The target is an AAA family ATPase from Chloroflexota: MDSPLISIVGPCSAGKSELARRLRAVGYRVKEVRQEHSGIPTLWRRFSSPDCLIYLDVDLQSAAQREGLEKPSSWWVEEREVRLVHAREHADLYIDTSALTPAEIFERALEFLDTEVTERNKKFHHRGH

The starting binder is a nanobody, numbered sequentially along its chain: DVQLVESGGGSVQAGGSLRLSCAASGRTFSNYVIAWFRQAPGKEREFVVAILWSSGITSYADSVKGRFTISVDNAKDTVYLQMNSLKPEDTAVYYCAAEDLDDDEDFEFKYWGLGTQVTVSS

Modelled complex:
Amino acid sequence: MDSPLISIVGPCSAGKSELARRLRAVGYRVKEVRQEHSGIPTLWRRFSSPDCLIYLDVDLQSAAQREGLEKPSSWWVEEREVRLVHAREHADLYIDTSALTPAEIFERALEFLDTEVTERNKKFHHRGH
Amino acid sequence: DVQLVESGGGSVQAGGSLRLSCAASGRTFSNYVIAWFRQAPGKEREFVVAILWSSGITSYADSVKGRFTISVDNAKDTVYLQMNSLKPEDTAVYYCAAEDLDDDEDFEFKYWGLGTQVTVSS
């Protein structure tokens, strides 16, 4: 049986590869989409139909630190404001990783995936307020 | 050093239940993820379920959701896998595995038990 497909997007240095590795270790099918390197705003869904889209964000200053740079790259503004906008707007889970460890990012993703992707999140036919 | 010892395997008829135990020793496990994997003859080892020891967050393979339940007994340093509504497809050697959430840039389960056989007859 095929497990749910999880796609991970986000700017460079947000921790996508480490989260993917950890999720794969516990049985998820995971695809890292290089949305931040594409001129196609919808690349993340162009050639696949993910069951869940996770957006990992990082602020520019933290990204610079993670890369060993004194200041953020000008390319990173284009990533966030142009290339990643569609994915960020459609993400099922958004995590700002700026102050999180890889373990904390993994815990947040697992908690979401166990409760939301596993059919516990039944479609509600509510009329109430 | 980390040791994981599985027990509770055996033979049951389809629809039956078994409870596996994984006795863990050699560390404080609060910052570990513990998982069960299984391997049927001629097949690749596959993920069954994981639990983050201290938080209790779990992740189940789709094939076992609703039938299997993982839990931790902190007093005994033991992880349990309750297997209900067993099917012939669940027949495999079941392995307990562990990984420190903070230990490694290259996250993978590093500690493994020797396994316990589960056989489900139709």
């Amino acid at each position: 049986m095929d497990s749910p497909l999880i796609s991970i997007v986000g700017p460079c240095s947000a921790g996508k590869s480490e989260l993917a590795r950890r999720l794969r270790a516990v049985g998820y099918r995971v695809k890292e989409v290089r949305q931040e390197h594409s001129g196609i705003p919808t690349l993340w869904r162009r050639f696949s139909s993910p069951d869940c889209l996770i957006y990992l964000d990082v602020d520019l200053q933290s990204a610079a630190q993670r890369e060993g740079l004194e200041k953020p790259s000008s390319w990173w503004v284009e990533e966030r404001e142009v290339r990643l906008v569609h994915a960020r707007e459609h993400a099922d889970l958004y995590i700002d990783t700026s102050a999180l460890t890889p373990a904390e990012i993994f815990e947040r993703a697992l908690e979401f995936l166990d409760t939301e992707v596993t059919e516990r999140n039944k479609k509600f036919h509510h009329r109430g307020h | 050093d980390v040791q994981l010892v599985e027990s509770g395997g055996g033979s049951v008829q389809a629809g039956g239940s078994l409870r596996l135990s994984c006795a863990a020793s050699g560390r404080t496990f609060s910052n570990y993820v513990i998982a069960w994997f299984r391997q049927a003859p001629g097949k690749e080892r596959e993920f069954v379920v994981a639990i983050l020891w201290s938080s209790g967050i779990t992740s189940y393979a789709d094939s076992v959701k609703g039938r299997f339940t993982i839990s931790v007994d902190n007093a005994k340093d033991t992880v349990y896998l309750q297997m209900n509504s067993l099917k012939p497809e669940d027949t495999a050697v079941y392995y307990c595995a562990a990984e420190d959430l903070d230990d490694d840039e290259d996250f993978e389960f590093k500690y493994w038990g020797l396994g316990t056989q589960v056989t489900v007859s139709s």

Every structure and outcome here comes from computation, and none has been confirmed by experiment.

The first step, Leu52Lys/Leu101Ile/Asp102Phe/Phe107Tyr, is expected to give a weaker binder than the starting nanobody, which serves as the reference. It puts a positive charge into CDR2 and trades an acid for an aromatic ring in CDR3. Neither design can be placed on the target with confidence, so there are no contacts to explain the difference.

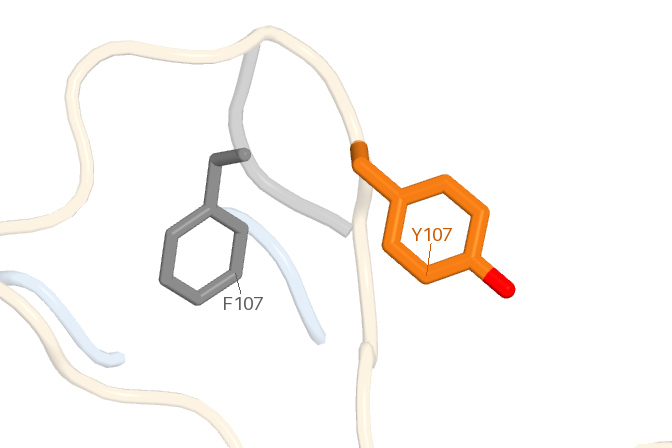
Phe107Tyr with the old binder laid onto the new pose, in the close-up colours of gray for old side chains, orange for new and blue for target residues, none of which is near enough to draw here. Throughout, dashed lines are the polar contacts of just the one model drawn; the text follows the consensus of the predictions, so the two can differ.

Ser54Gly/Ile57Gly/Leu101Ile/Glu105Pro is also predicted to be a weaker binder than the start. Two glycines should loosen CDR2, while proline restricts the CDR3 backbone. The nanobody still has no reliable position on the target, which leaves open whether either effect matters.

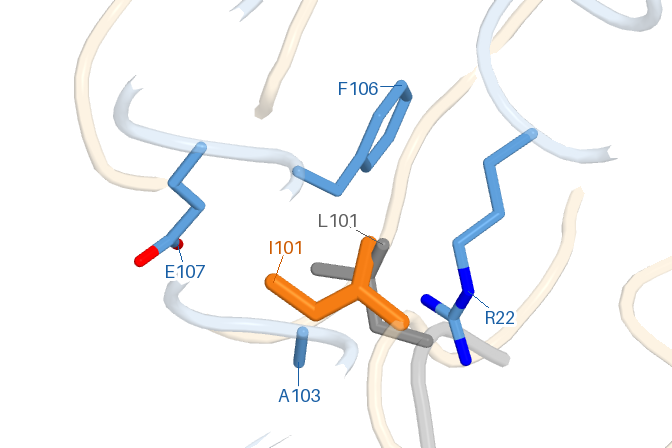
Leu101Ile beside target residues Arg22, Ala103, Phe106 and Glu107.

With Glu105Gly alone, the expectation is again a weaker binder. The mutation removes a negative charge from a very acidic stretch of CDR3 and frees the backbone, but in this background no convincing complex emerges.

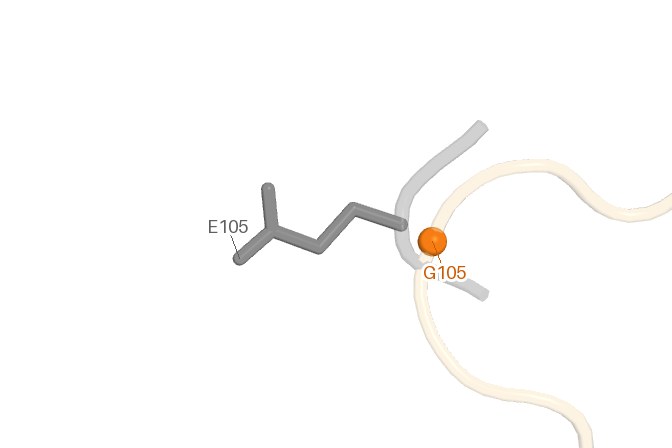
Glu105Gly, with no target residue close enough to be drawn.

Ala50Leu/Leu52Phe/Leu101His/Phe109Trp yields what is expected to be a weaker binder than the start. Both CDR2 and CDR3 gain bulk, and position 101 becomes more polar. The binding mode remains undefined, so the loss cannot be traced to any contact.

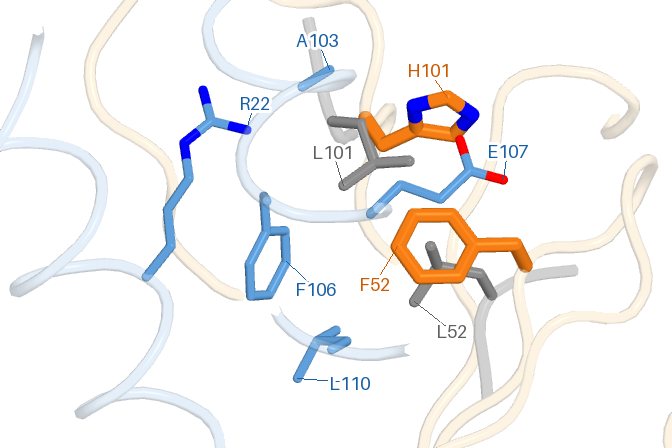
Leu52Phe and Leu101His with target residues Arg22, Ala103, Phe106, Glu107 and Leu110.

Phe109Met, in CDR3, is expected to make a stronger binder, and it becomes the reference. The nanobody now takes up a defined position, with Met109 just grazing Ala25 and Val26 on a target helix. So light a contact hardly explains the gain; perhaps the flexible methionine lets the surrounding loop settle. Elsewhere in this model, the binder's Phe107 lies against target Arg21, Arg22 and Ala25, while its Leu52 and Ile57 rest on a second target helix around Glu107 and Leu110.

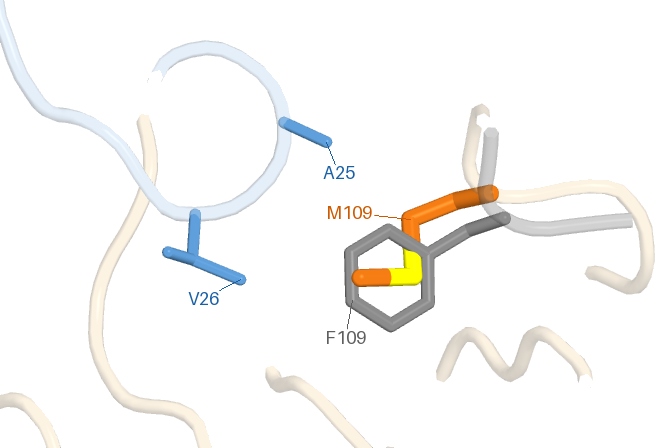
Phe109Met next to target residues Ala25 and Val26.

Against this new reference, Val33Ile/Leu52Asn/Ile57Val is predicted to be a much weaker binder. Before the change, Val33 in CDR1 brushes target Val26, and both CDR2 residues lean on target Glu107 and Leu110, with Ile57 also reaching Glu111. Afterward the complex is no longer well defined. A polar amide at 52 and a shorter chain at 57 plausibly cover Leu110 less well, though the three mutations cannot be separated.

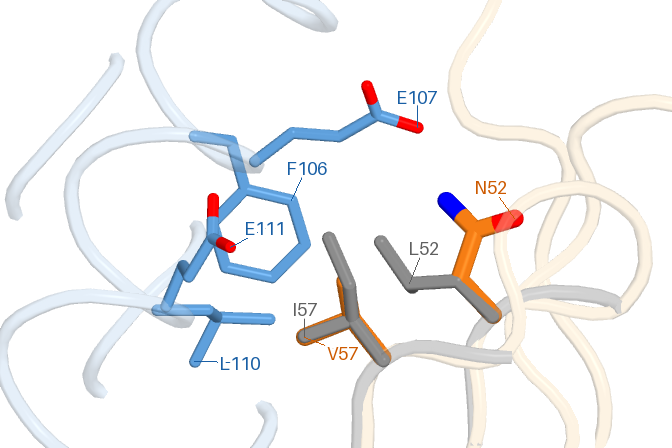
Ile57Val and Leu52Asn overlaid on the earlier pose, with target Phe106, Glu107, Leu110 and Glu111.

Ser55Thr is expected to give a far weaker binder. Ser55, in CDR2, makes only glancing contact with target Glu107, yet with threonine the nanobody loses its defined placement. That contact does not account for so large an effect. One possibility is that a β-branched residue sits poorly in this part of the loop.

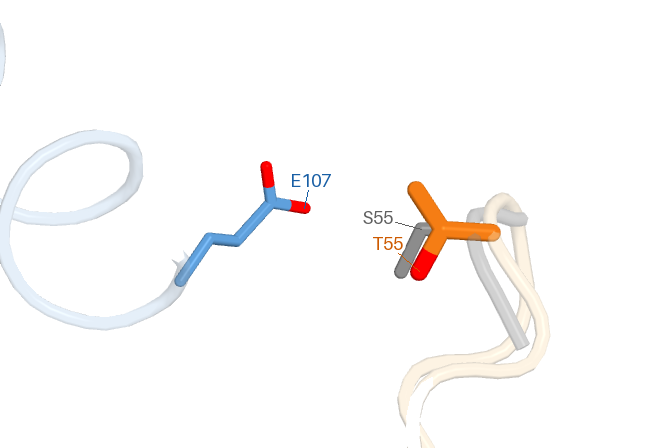
Ser55Thr overlaid on the earlier pose, near target Glu107.

For Leu52Phe/Ser59Tyr/Asp102Ser/Asp104Glu, the prediction is a much weaker binder. In the reference, the binder's Ser59 hydrogen-bonds to target Tyr28, Leu52 meets Glu107 and Leu110, Asp102 skims Ala103, and Asp104 rests on target Pro102. The variant has no dependable arrangement to compare with these. Two new rings may crowd the CDR2 face, although the CDR3 changes could contribute too.

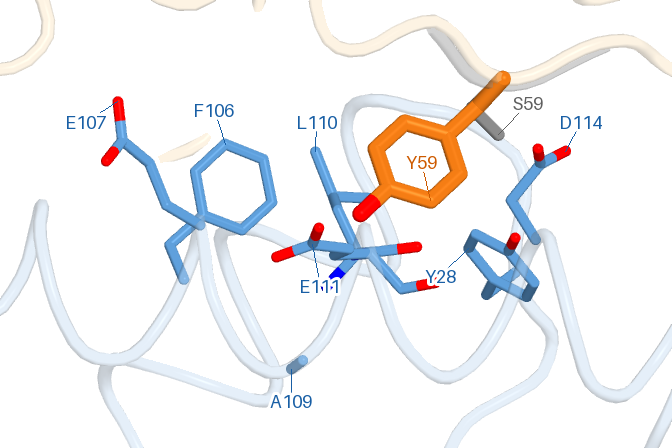
Ser59Tyr on the earlier pose, with target residues including Tyr28, Leu110 and Asp114.

Leu52Gly/Ser55Ile/Ser59Phe/Glu108Asp is likewise expected to be a far weaker binder, and its position on the target is uncertain. Glycine removes the side chain that lies on target Glu107 and Leu110, and phenylalanine cannot reproduce the hydrogen bond from Ser59 to target Tyr28. Isoleucine again brings β-branching to position 55. Any of these could be responsible, as could shortening the binder's Glu108, though it has no lasting contact with the target.

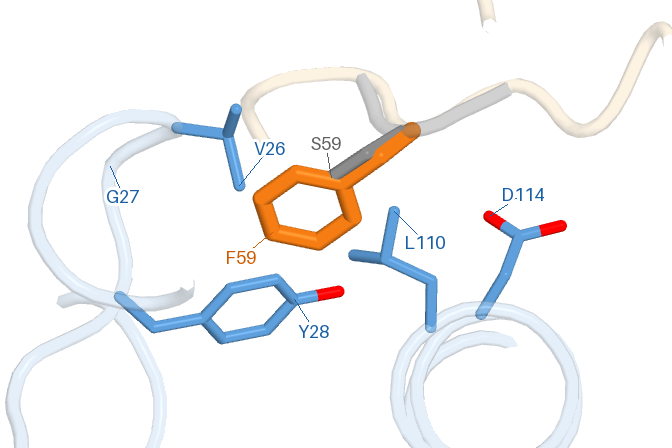
Ser59Phe on the earlier pose, among target Val26, Gly27, Tyr28, Leu110 and Asp114.

The next step, Leu52Tyr/Ser55Lys/Ile57Phe/Phe107Gln, gives a much weaker binder in the prediction. The two aliphatic CDR2 residues on the target's Glu107 and Leu110 become aromatic, and CDR3 loses the ring that lies across target Arg21, Arg22 and Ala25. A lysine at 55 could in principle pair with target Glu107, but no trustworthy complex forms to show it. The fit to both helices may suffer at once.

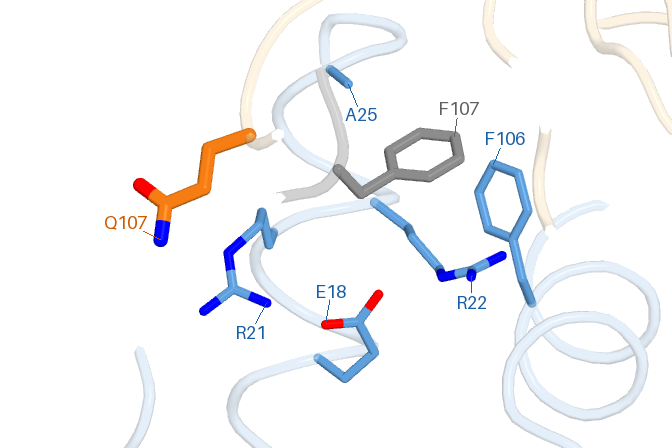
Phe107Gln on the earlier pose, with target Glu18, Arg21, Arg22, Ala25 and Phe106.

Glu108Leu on its own is expected to produce a far weaker binder. This CDR3 glutamate has no persistent partner on the target, so the contacts do not explain why the binding mode dissolves. It may help shape the loop, or its charge may complement the target's arginines from a distance.

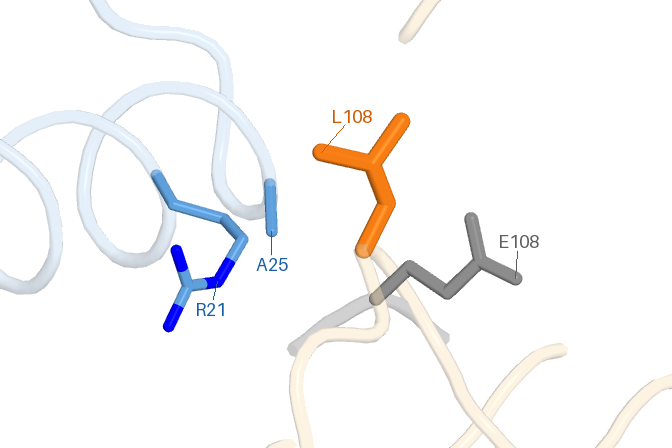
Glu108Leu with target residues Arg21 and Ala25.

Ala50Leu/Leu101Ile/Asp104Gln is predicted to be a much weaker binder, so the reference still carries only Phe109Met. There, the binder's Ala50 sits against target Val26, Leu101 touches Phe106 and hydrogen-bonds through its backbone to Arg22, and Asp104 meets Pro102. The variant cannot be placed reliably. Leucine may be too large where a methyl group already reaches Val26, but this step does not isolate that mutation.

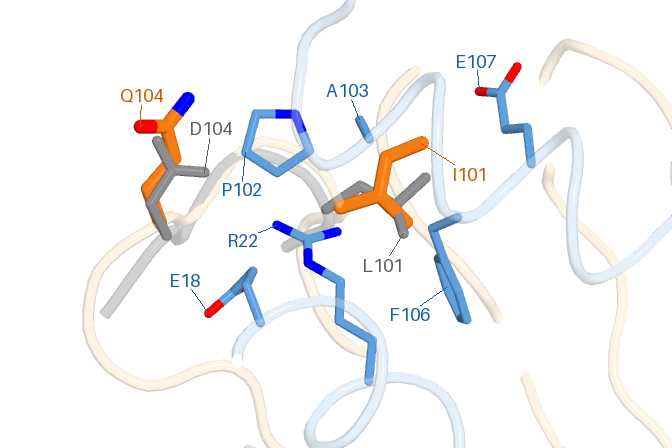
Leu101Ile and Asp104Gln with target residues including Arg22, Pro102, Ala103 and Phe106.

Ser59Arg/Glu105Gly/Met109Tyr is expected to be a stronger binder, and all three mutations are carried forward. Where Ser59 hydrogen-bonds to target Tyr28, Arg59 lies along Val26 and Tyr28 and bonds to the backbone of Val26 and Gly27. Tyr109 replaces methionine's faint touch with packing against target Ala25 and a hydrogen bond to its backbone. A helix ends here, and such ends typically leave carbonyl oxygens available to donors like these.

At binder position 105, glutamate has no stable contact, whereas the glycine backbone hydrogen-bonds to target Arg21. Glu105Gly alone is unfavorable in the starting nanobody, so either its effect depends on context or the other two mutations outweigh it.

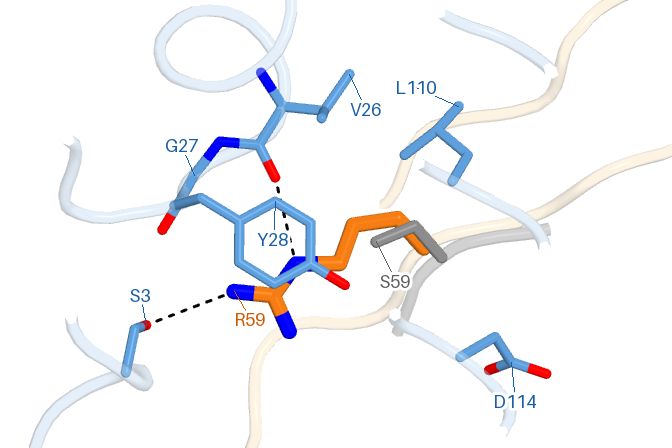
Ser59Arg with target residues including Val26, Gly27 and Tyr28.

Adding Leu52Ile/Ile57Leu/Glu99Ile/Leu101Ile gives a predicted stronger binder, which takes over as the reference. Position 52 shifts from target Glu107 and Leu110 to Phe106 and Leu110, while 57 keeps Glu107 and Glu111 and lets go of Leu110. Ile101 retains the backbone hydrogen bond to target Arg22 and extends its packing from Phe106 to Ala103 and Glu107. Position 99 loses a charge but has no steady hold on the target in either form.

The three isomer swaps preserve size and hydrophobicity, which suggests a refinement of shape against the helix. No single mutation can take the credit, and Leu101Ile also appears in three earlier combinations that fare worse.

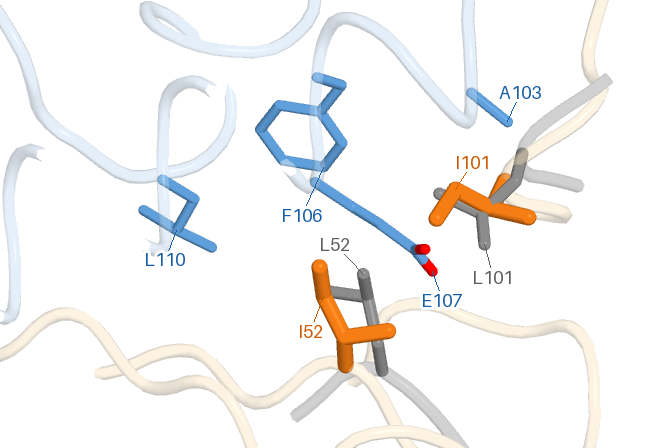
Leu101Ile and Leu52Ile against target Ala103, Phe106, Glu107 and Leu110.

Ile52His/Leu57Asp/Gly105Trp/Asp106Gln is expected to be a much weaker binder than that reference, with no well-defined complex. Histidine brings polarity to the contact with target Phe106 and Leu110, and aspartate puts a negative charge beside target Glu107 and Glu111, where repulsion is likely. The binder's Gly105 and Asp106 only graze target Arg21 in the current reference, but tryptophan could still disturb that part of CDR3.

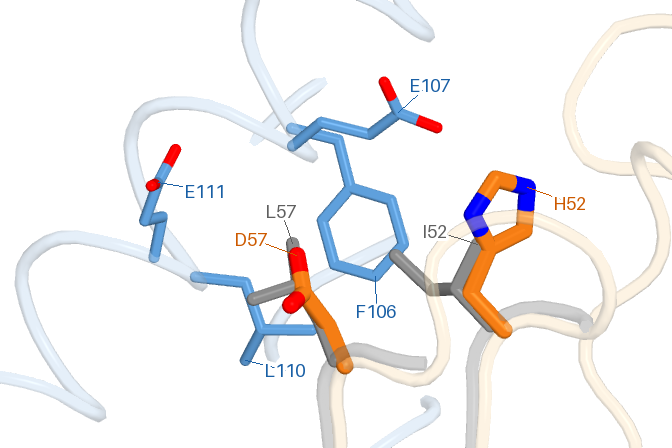
Leu57Asp and Ile52His overlaid on the earlier pose, with target Phe106, Glu107, Leu110 and Glu111.

From Val33Tyr/Leu57Val/Phe107Tyr, a far weaker binder is expected. The binder's Val33 lightly touches target Val26 and Phe106, and tyrosine may not fit between them. Valine at 57 has less reach toward target Glu107 and Glu111, and the ring lying on Arg21, Arg22 and Ala25 gains a hydroxyl. With the variant's placement uncertain, any of the three could be at fault.

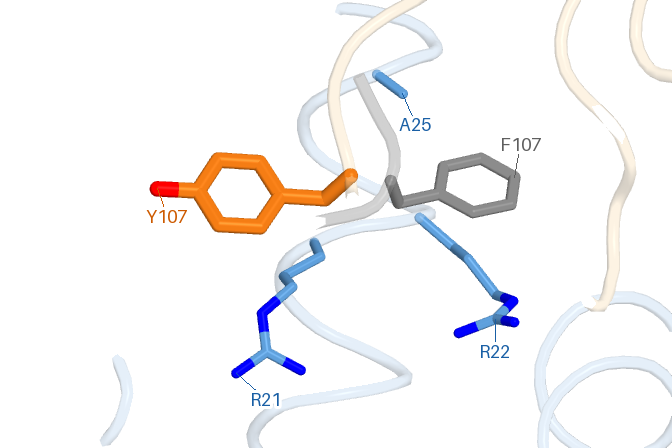
Phe107Tyr on the earlier pose, beside target Arg21, Arg22 and Ala25.

Phe107Asp by itself is predicted to make a much weaker binder. An acid might seem a natural partner for target Arg21 and Arg22, but the defined complex disappears along with the ring. Arginine offers a hydrocarbon stem and a flat face as well as a charge, and phenylalanine probably covers these surfaces and Ala25 in a way that a short carboxylate cannot.

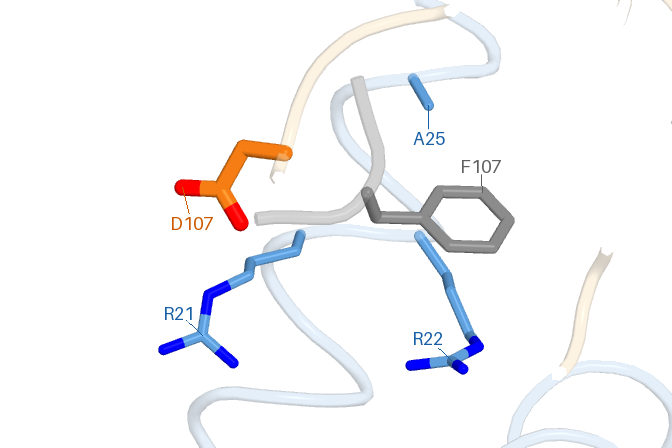
Phe107Asp on the earlier pose, beside target Arg21, Arg22 and Ala25.

The best design overall carries Leu52Ile/Ile57Leu/Ser59Arg/Glu99Ile/Leu101Ile/Glu105Gly/Phe109Tyr relative to the start. It is expected to be a far stronger binder than the starting nanobody, although its interface is modelled with only moderate confidence.

Its sequence is: DVQLVESGGGSVQAGGSLRLSCAASGRTFSNYVIAWFRQAPGKEREFVVAIIWSSGLTRYADSVKGRFTISVDNAKDTVYLQMNSLKPEDTAVYYCAAIDIDDDGDFEYKYWGLGTQVTVSS

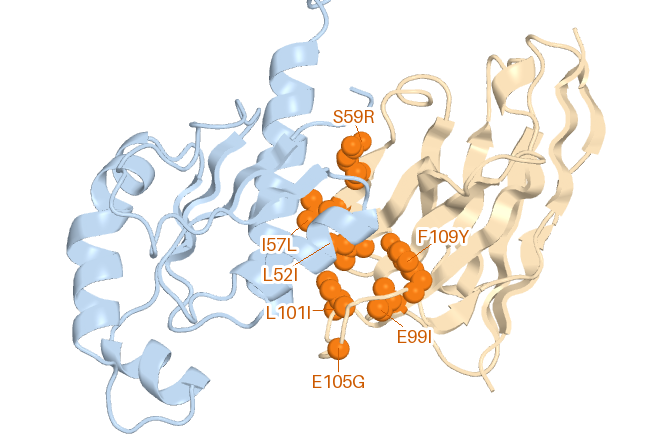
The whole final complex, with the target in pale blue, the binder in pale orange and the side chains that differ from the start as orange spheres.

The predictions favor a binder that covers two target helices with nonpolar side chains and adds hydrogen bonds where one of them ends. Along the target's Ala103, Phe106, Glu107, Leu110 and Glu111, they prefer medium-sized aliphatic residues, best seen in the combination of binder Ile52, Leu57 and Ile101. Against target Arg21, Arg22 and Ala25, they favor the plain aromatic ring of Phe107, while the backbones of binder Ile101 and Asp103 hold Arg22. From target Ala25 to Tyr28, the preference is for long donors that both pack and reach the backbone, namely Arg59 and Tyr109. The binder's framework Phe47 and small Ala50 complete the cover over target Val26.

The clearest things to avoid, each shown by a single mutation, are aspartate at binder position 107, threonine at 55 and leucine at 108. The last two are a reminder that a residue with little or no target contact is not necessarily free to change. On the less direct evidence of combined mutations, the predictions also disfavor polar, aromatic or smaller residues at 52 and 57, aromatic rings at 59, and added bulk at 33 and 50.